Mutations in a minibinder against the terminase small subunit of Dolichocephalovirinae

The binder covered a largely helical surface of the terminase small subunit from Dolichocephalovirinae, where exposed hydrophobic side chains lay among charged ones. The 72-residue starting design met this surface mainly through its first and third helices.

Target sequence: MREKVINHGAPHMAKTETVDLALVMLDEQKAALGASRTFTFHEVRAAFIDAKALTTLEATLHKIAEHECNGYRSDITERFDIRRRDKAQAAATAIAERYGLTLDFNGDPRGSALKIKTPHTGRYNGFGGREDGWCV

Starting binder sequence: SLSPAETQAMRARLRPNFVAIFDTVQRNPDPRLIRAFIRSLQRQKDAVPLEDTEIRDYYQDAIDVLEEVAAE

A model of the two together, with the target as the first chain:
Amino acid sequence: MREKVINHGAPHMAKTETVDLALVMLDEQKAALGASRTFTFHEVRAAFIDAKALTTLEATLHKIAEHECNGYRSDITERFDIRRRDKAQAAATAIAERYGLTLDFNGDPRGSALKIKTPHTGRYNGFGGREDGWCV
Amino acid sequence: SLSPAETQAMRARLRPNFVAIFDTVQRNPDPRLIRAFIRSLQRQKDAVPLEDTEIRDYYQDAIDVLEEVAAE
């Protein structure tokens, strides 16, 4: 508790290494207890040191939901919604890649079955069940 | 600048206006009408503070779609 969060934006301290180490420790604890080796969203959130990056990722993913289930009144509205969704998915992917996370939208263009993988485990990690469909 | 919640609320208020424009253009894809809508949206975007990049991008995406339609 001696220091405030010091977040160096410099590439030589990769945030992926910090996240990966925390998830390695959690995975080893799960193995020792005979528990499930998948991660919930809360476990992934707890492993992040930089809560701002995770908040930005979540906010970006929620933009995808803006384009759900409104019934298209015209092809032009559909083009606009697809454009917005594709940009939000690309932005979320770019954020996740900076932290060594791989997003899998599971072939669902709305991202309702989003899954998160880490490079260390190679295991598929899902969000816990959520009403908004982003954290399944 | 706007918080994430304020930004989302503003997008929700803007969306019905964009949909109304898109429906109008769908029914009557006259290039002169489409260009008039593009100019109107550009003026509205220009009134948004430069730091509110997400609202400005929301306007720009509507403009870009209309420009694609006008080119067809």
């Amino acid at each position: 508790m001696r220091e405030k969060v010091i977040n160096h934006g410099a590439p030589h301290m990769a945030k992926t290494e910090t996240v990966d180490l925390a998830l390695v420790m959690l995975d080893e604890q799960k193995a020792a207890l005979g528990a499930s080796r998948t991660f919930t969203f809360h476990e992934v959130r707890a492993a992040f040191i930089d809560a701002k990056a995770l908040t930005t990722l979540e906010a970006t993913l929620h933009k995808i939901a803006e384009h759900e289930c409104n019934g298209y009144r015209s092809d032009i509205t559909e083009r606009f919604d697809i454009r917005r969704r594709d940009k939000a998915q690309a932005a979320a992917t770019a954020i996740a890649e900076r932290y060594g996370l791989t997003l899998d939208f599971n072939g669902d263009p709305r991202g309702s079955a989003l899954k998160i993988k880490t490079p260390h485990t190679g295991r598929y990690n899902g969000f816990g069940g959520r009403e908004d469909g982003w954290c399944v | 600048s706007l918080s994430p919640a304020e930004t989302q609320a503003m997008r929700a208020r803007l969306r019905p206006n964009f949909v109304a424009i898109f429906d109008t253009v769908q029914r009557n894809p006259d290039p002169r009408l489409i260009r008039a809508f593009i100019r109107s949206l550009q003026r509205q975007k220009d009134a948004v503070p430069l730091e509110d990049t997400e609202i400005r991008d929301y306007y720009q995406d509507a403009i870009d779609v209309l420009e694609e339609v006008a080119a067809e």

All structures and binding effects described here were computed, and would need to be confirmed by experiment. Each variant was made from and compared with the reference, meaning the best design up to that point.

1. Binder glutamate 54, which formed a salt bridge from helix 3 to target Lys63, was mutated to lysine. Computed binding went down sharply, and no reliable binding arrangement emerged. The charge reversal probably replaced attraction with repulsion.

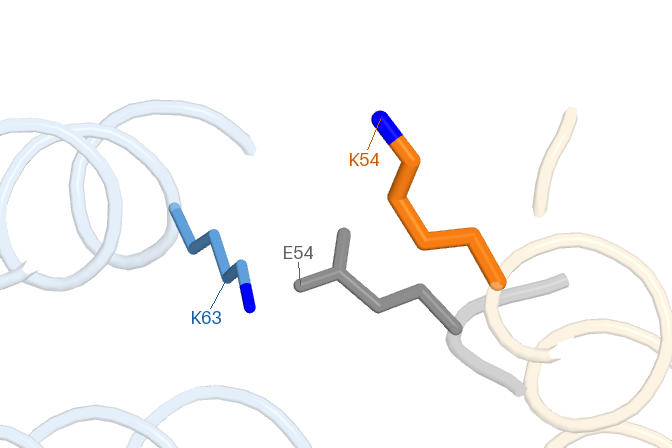
Glutamate 54 to lysine near target Lys63, overlaid on the reference pose, with the old side chain gray, the new one orange and the target blue. In every panel, a dashed line is a polar contact in that particular model; some don't hold up in repeat predictions, and the text doesn't count them.

2. Glutamate 72, the binder's last residue and a salt-bridge partner of target Arg79, was changed to leucine. The modelled interaction became far weaker, and the binder could not be placed with confidence. Leucine cannot pair with arginine, so the loss of charge was a plausible cause.

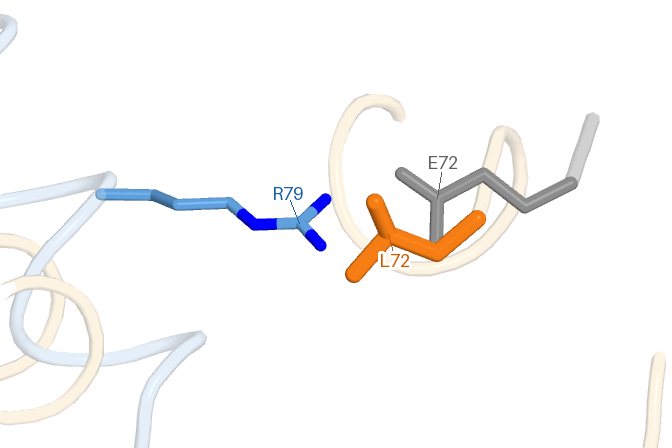
Glutamate 72 to leucine beside target Arg79, on the reference pose.

3. This variant combined alanine 62 to leucine with glutamate 72 to arginine. The alanine had rested against target Phe80, and the glutamate had paired with target Arg79. It was predicted to bind much more weakly, and its position was uncertain. Crowding at Phe80 or repulsion from Arg79 could have been responsible.

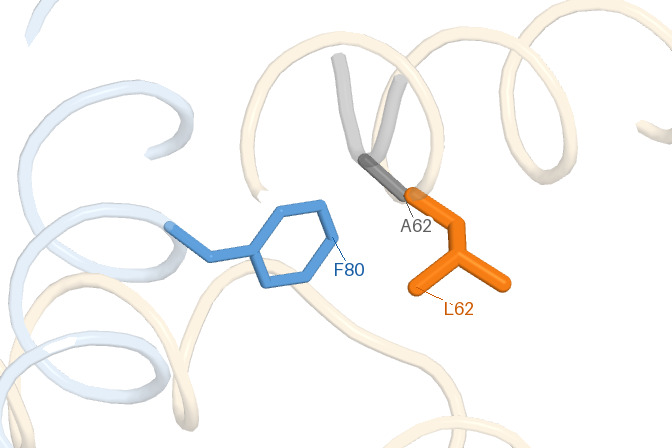
Alanine 62 to leucine beside target Phe80, on the reference pose.

4. Aspartate 61 was mutated to tyrosine and alanine 62 to methionine. Both original residues touched target Phe80, and Asp61 also lay against target Arg83 and formed salt bridges with Arg84 and Lys87. Together the mutations were expected to hurt greatly. No dependable complex was obtained, perhaps because they removed charge pairing while adding bulk.

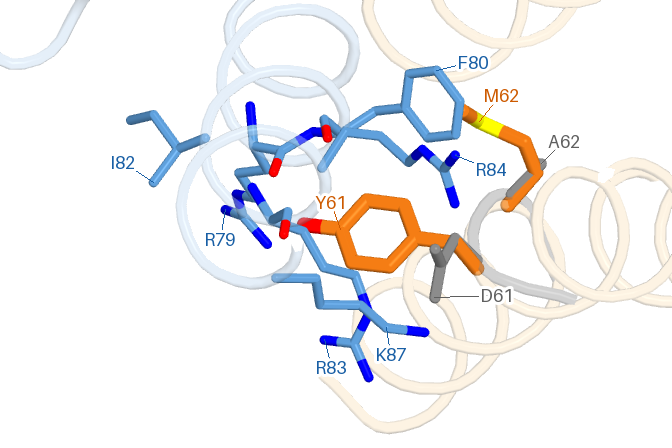
Aspartate 61 to tyrosine and alanine 62 to methionine near target Phe80, Arg83, Arg84 and Lys87, on the reference pose.

5. In helix 1, valine 19, which only grazed target Arg73 and Thr77, was changed to asparagine. Computed binding went up, and this variant became the reference. Asn19 itself merely brushed Thr77. Elsewhere, binder Arg15 gained packing against target Phe80 and binder Gln26 against target Ile76, while binder Asp61 lost its packing against target Lys87. A polar side chain may have suited this polar edge and let the helix settle, although its own contacts did not explain the gain.

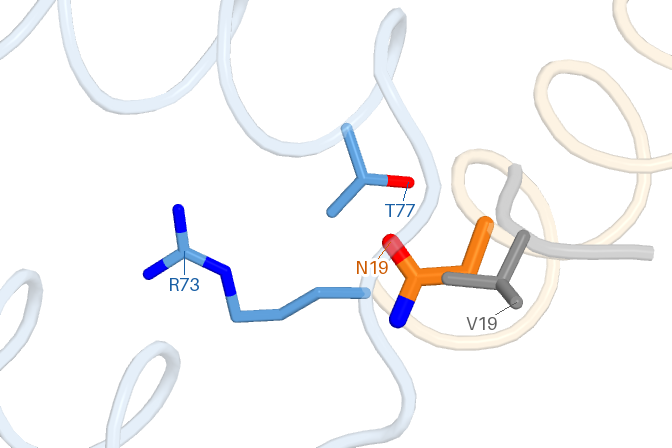
Valine 19 to asparagine, with target Arg73 and Thr77.

6. Leucine 14 to isoleucine was paired with glutamate 68 to glutamine. Leu14 had no persistent contact with the target, whereas Glu68 formed salt bridges with target Arg79 and Arg83. The modelled interaction got stronger, and both mutations joined Asn19 in the reference. Ile14 still made no lasting contact, and Gln68 only skimmed the two arginines. Binder Pro4 now lay against target Lys52, Thr55 and Thr56, while binder Val65 lost contact with Arg79. Closer seating of the start of helix 1 may have contributed, but neither mutation could be credited separately.

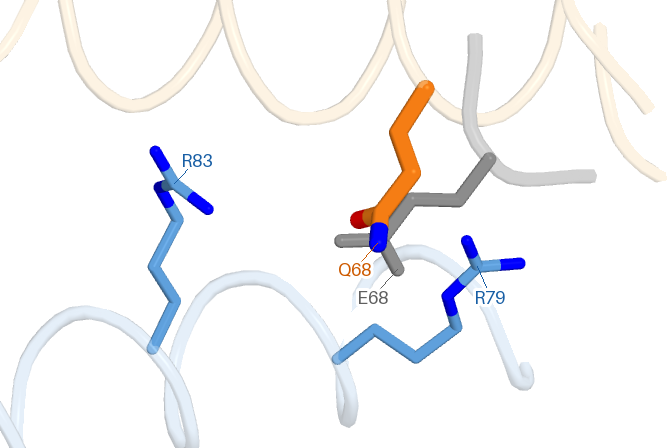
Glutamate 68 to glutamine, with target Arg79 and Arg83.

7. Proline 4, which lay against target Lys52, Thr55 and Thr56, was mutated to glutamate. Computed binding was essentially unchanged, and the reference was kept. Glu4 touched only Thr56, binder Gln8 lost its packing and hydrogen bond with target Ala59, and binder Glu54 left Thr56. The exact contacts at this end therefore seemed to matter little.

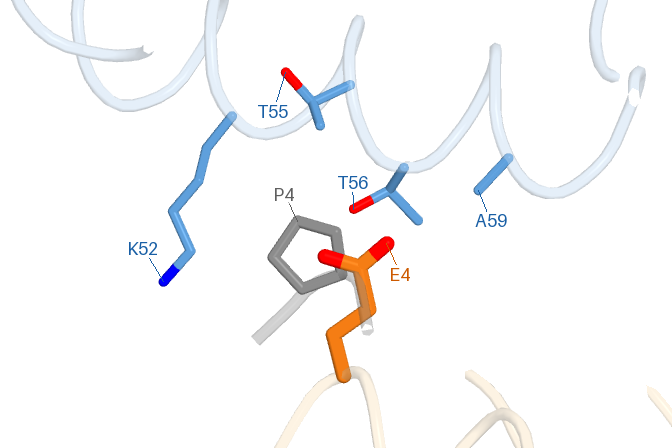
Proline 4 to glutamate, with target Lys52, Thr55, Thr56 and Ala59.

8. Valine 25, a hydrophobic partner of target Ile76, was changed to tryptophan. The variant was predicted to bind far more weakly and had no well-defined placement. The indole ring was probably too large for the space beside Ile76.

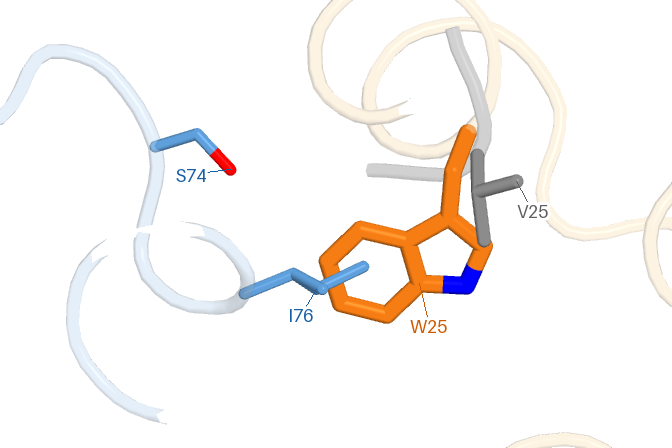
Valine 25 to tryptophan near target Ser74 and Ile76, on the reference pose.

9. Alanine 62, whose methyl group met target Phe80, was mutated to tyrosine. Computed binding fell steeply, leaving no trustworthy model of the complex. The small alanine likely left room for Phe80 that a second aromatic ring would have taken away.

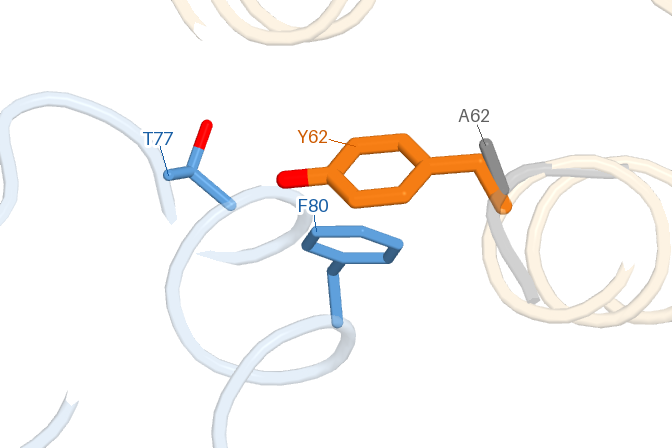
Alanine 62 to tyrosine near target Thr77 and Phe80, on the reference pose.

10. Phenylalanine 18 was changed to isoleucine and phenylalanine 22 to tryptophan. Both rings had contacted target Phe80, and Phe22 had also covered target Ile76 and Thr77. The modelled interaction got much weaker. The binder sat differently, with Ile18 on target Ile76 and Trp22 against target Ile76, Arg79, Phe80 and Arg83. Reshaping the aromatic pair apparently spoiled the original fit, though the share of each mutation was unknown.

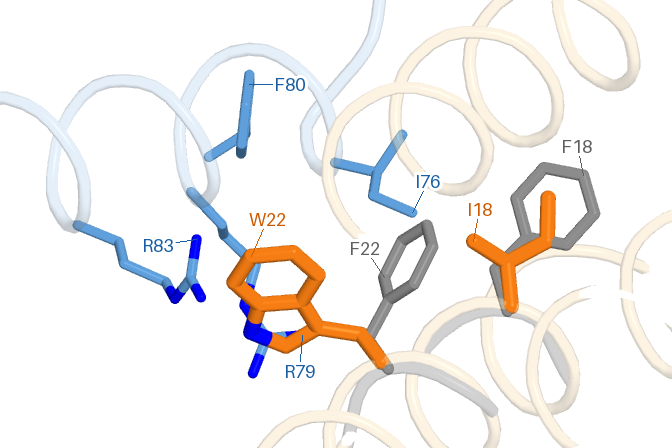
Phenylalanine 18 to isoleucine and phenylalanine 22 to tryptophan near target Ile76, Arg79, Phe80 and Arg83, with the old binder overlaid on the new pose.

11. Valine 25 to leucine was combined with tyrosine 58 to arginine. The valine had touched target Ile76, and the tyrosine target Phe80 and Arg84. A large drop in computed binding followed. Leu25 scarcely reached Ile76, and Arg58 lay against the similarly charged Arg84. Binder Asp61 and Val65 gained packing against target Arg83 and Arg79, respectively, but binder Pro4 lost its contacts. Repulsion and poorer hydrophobic packing were both plausible causes.

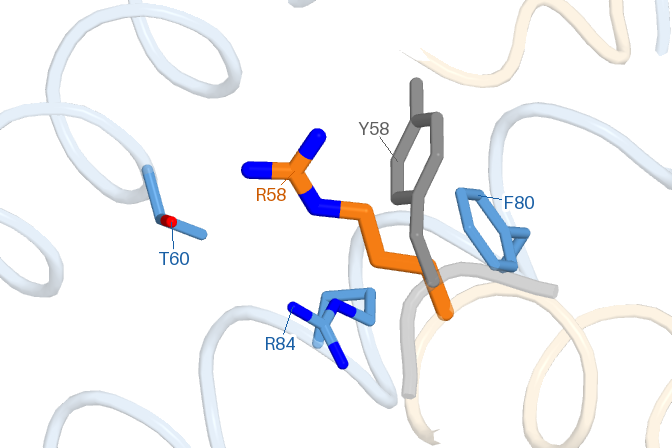
Tyrosine 58 to arginine, with target Thr60, Phe80 and Arg84.

12. Leucine 2 was mutated to tyrosine and phenylalanine 18 to glycine. The Leu2 backbone had hydrogen-bonded to target Lys52, and Phe18 had leaned on target Phe80. This pair was expected to hurt severely. The binder shifted, Tyr2 found no stable partner, Gly18 only grazed target Thr77, and Pro4 came away from the target. Losing an aromatic ring to helix-destabilizing glycine was a likely cause, but it was not tested alone.

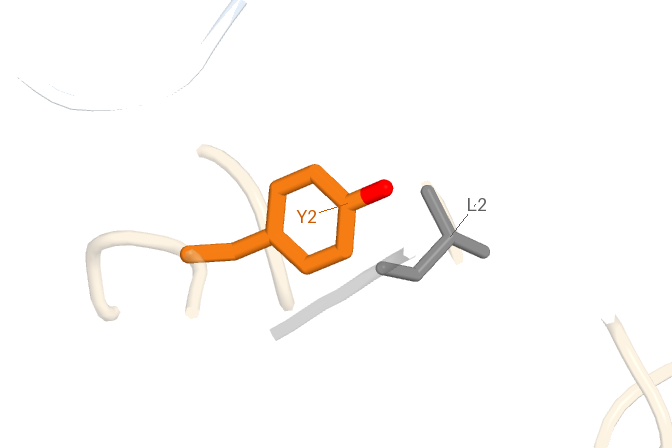
Leucine 2 to tyrosine, with the old binder overlaid on the new pose and no target residue near enough to draw.

13. Alanine 62, still against target Phe80, was changed to leucine, this time alone. Predicted binding was far weaker, and the binder's position was unresolved. Leucine was thus damaging without any change at position 72, which, like the tyrosine result, suggested a tight limit on size.

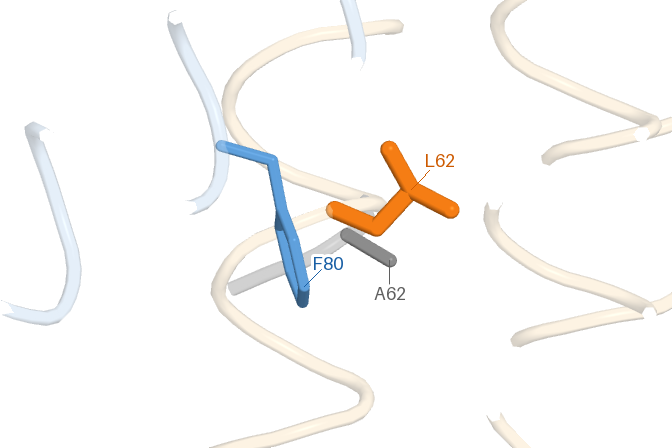
The single mutation of alanine 62 to leucine beside target Phe80, on the reference pose.

14. Aspartate 61, which touched target Phe80 and formed salt bridges with target Arg84 and Lys87, was mutated to phenylalanine. Computed binding went down greatly, with no convincing arrangement of the two chains. Despite the neighbouring aromatic ring, this position appeared to need a compact, negatively charged side chain.

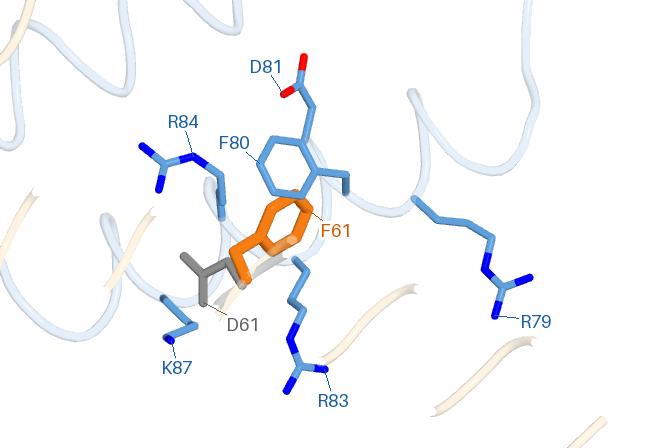
Aspartate 61 to phenylalanine near target Phe80, Arg83, Arg84 and Lys87, on the reference pose.

15. Arginine 15 was changed to lysine. On the target, the arginine had hydrogen-bonded to His67, rested on Phe80 and formed a salt bridge with Asp81. The variant was predicted to bind more weakly. Lys15 kept these interactions and added packing against His67, while binder Pro4 lost contact with target Thr56. The contacts did not clearly explain the decline, although arginine's flat guanidinium group may have fitted better.

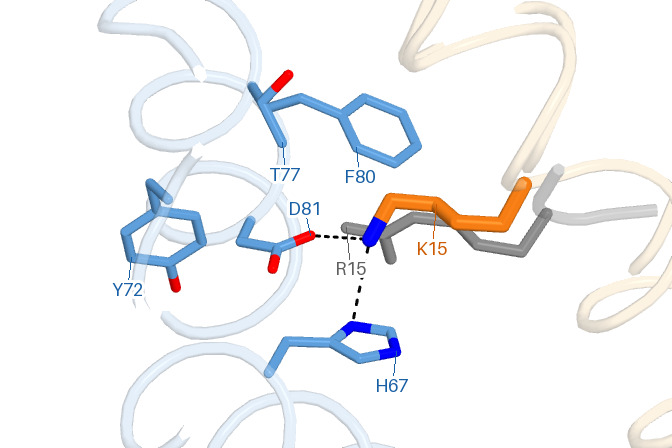
Arginine 15 to lysine, with target His67, Phe80 and Asp81.

16. Valine 69, which lay against target Ile76, was mutated to aspartate. The modelled interaction got weaker. Asp69 still touched Ile76 and formed a salt bridge with target Arg79, and binder Asp61 and Val65 gained packing. However, binder Gln26 lost its hydrogen bond to the Ile76 backbone, and binder Pro4 and Glu54 lost contact with target Thr55 and Thr56, respectively. Placing a charge against isoleucine probably cost more than the salt bridge returned.

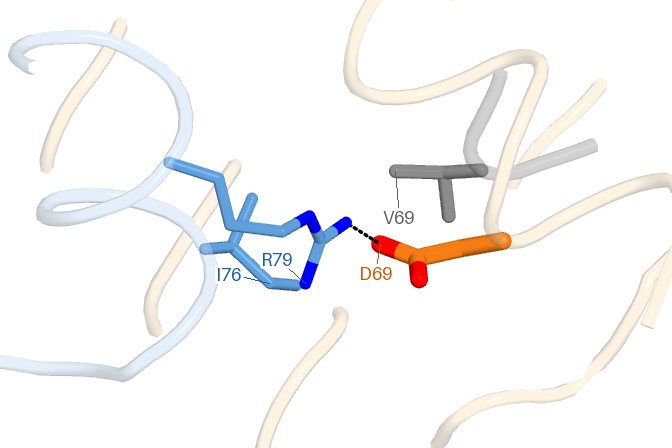
Valine 69 to aspartate, with target Ile76 and Arg79.

The best design was variant 6, which carried leucine 14 to isoleucine, valine 19 to asparagine and glutamate 68 to glutamine. It was predicted to bind far more tightly than the starting design, and its interface was modelled with confidence.

Final binder sequence: SLSPAETQAMRARIRPNFNAIFDTVQRNPDPRLIRAFIRSLQRQKDAVPLEDTEIRDYYQDAIDVLEQVAAE

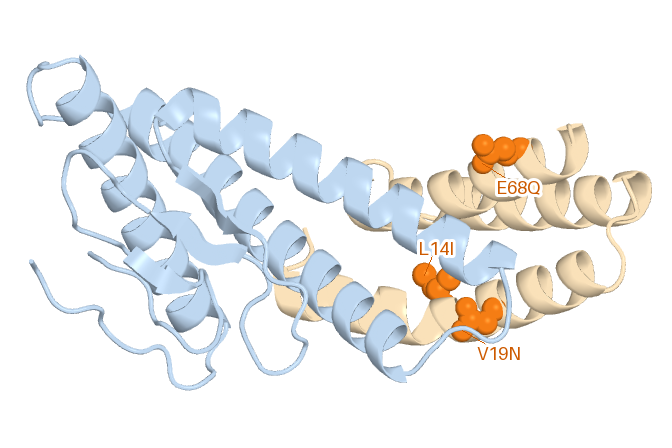
The final complex, with the target pale blue, the binder pale orange and the side chains that differ from the start as orange spheres.

Overall, the predictions favored a close hydrophobic fit around target Ile76 and Phe80. Binder Phe18, Phe22, Tyr58, Val65 and the small Ala62 surrounded Phe80, while Phe22, Val25 and Val69 covered Ile76 and Gln26 hydrogen-bonded to the adjacent backbone. Around this patch they favored acidic residues facing the target's basic side chains, notably binder Asp61 and Glu72, along with glutamate at position 54 and arginine at position 15 opposite target Asp81. Neutral polar residues suited the edges, as with Asn19 and, in company with Ile14, Gln68, while position 4 tolerated glutamate. The predictions disfavored bulk at position 62, tryptophan at 25, an aromatic ring at 61, aspartate at 69, loss of the negative charge at 54 or 72, and combinations that replaced the aromatic residues around target Phe80.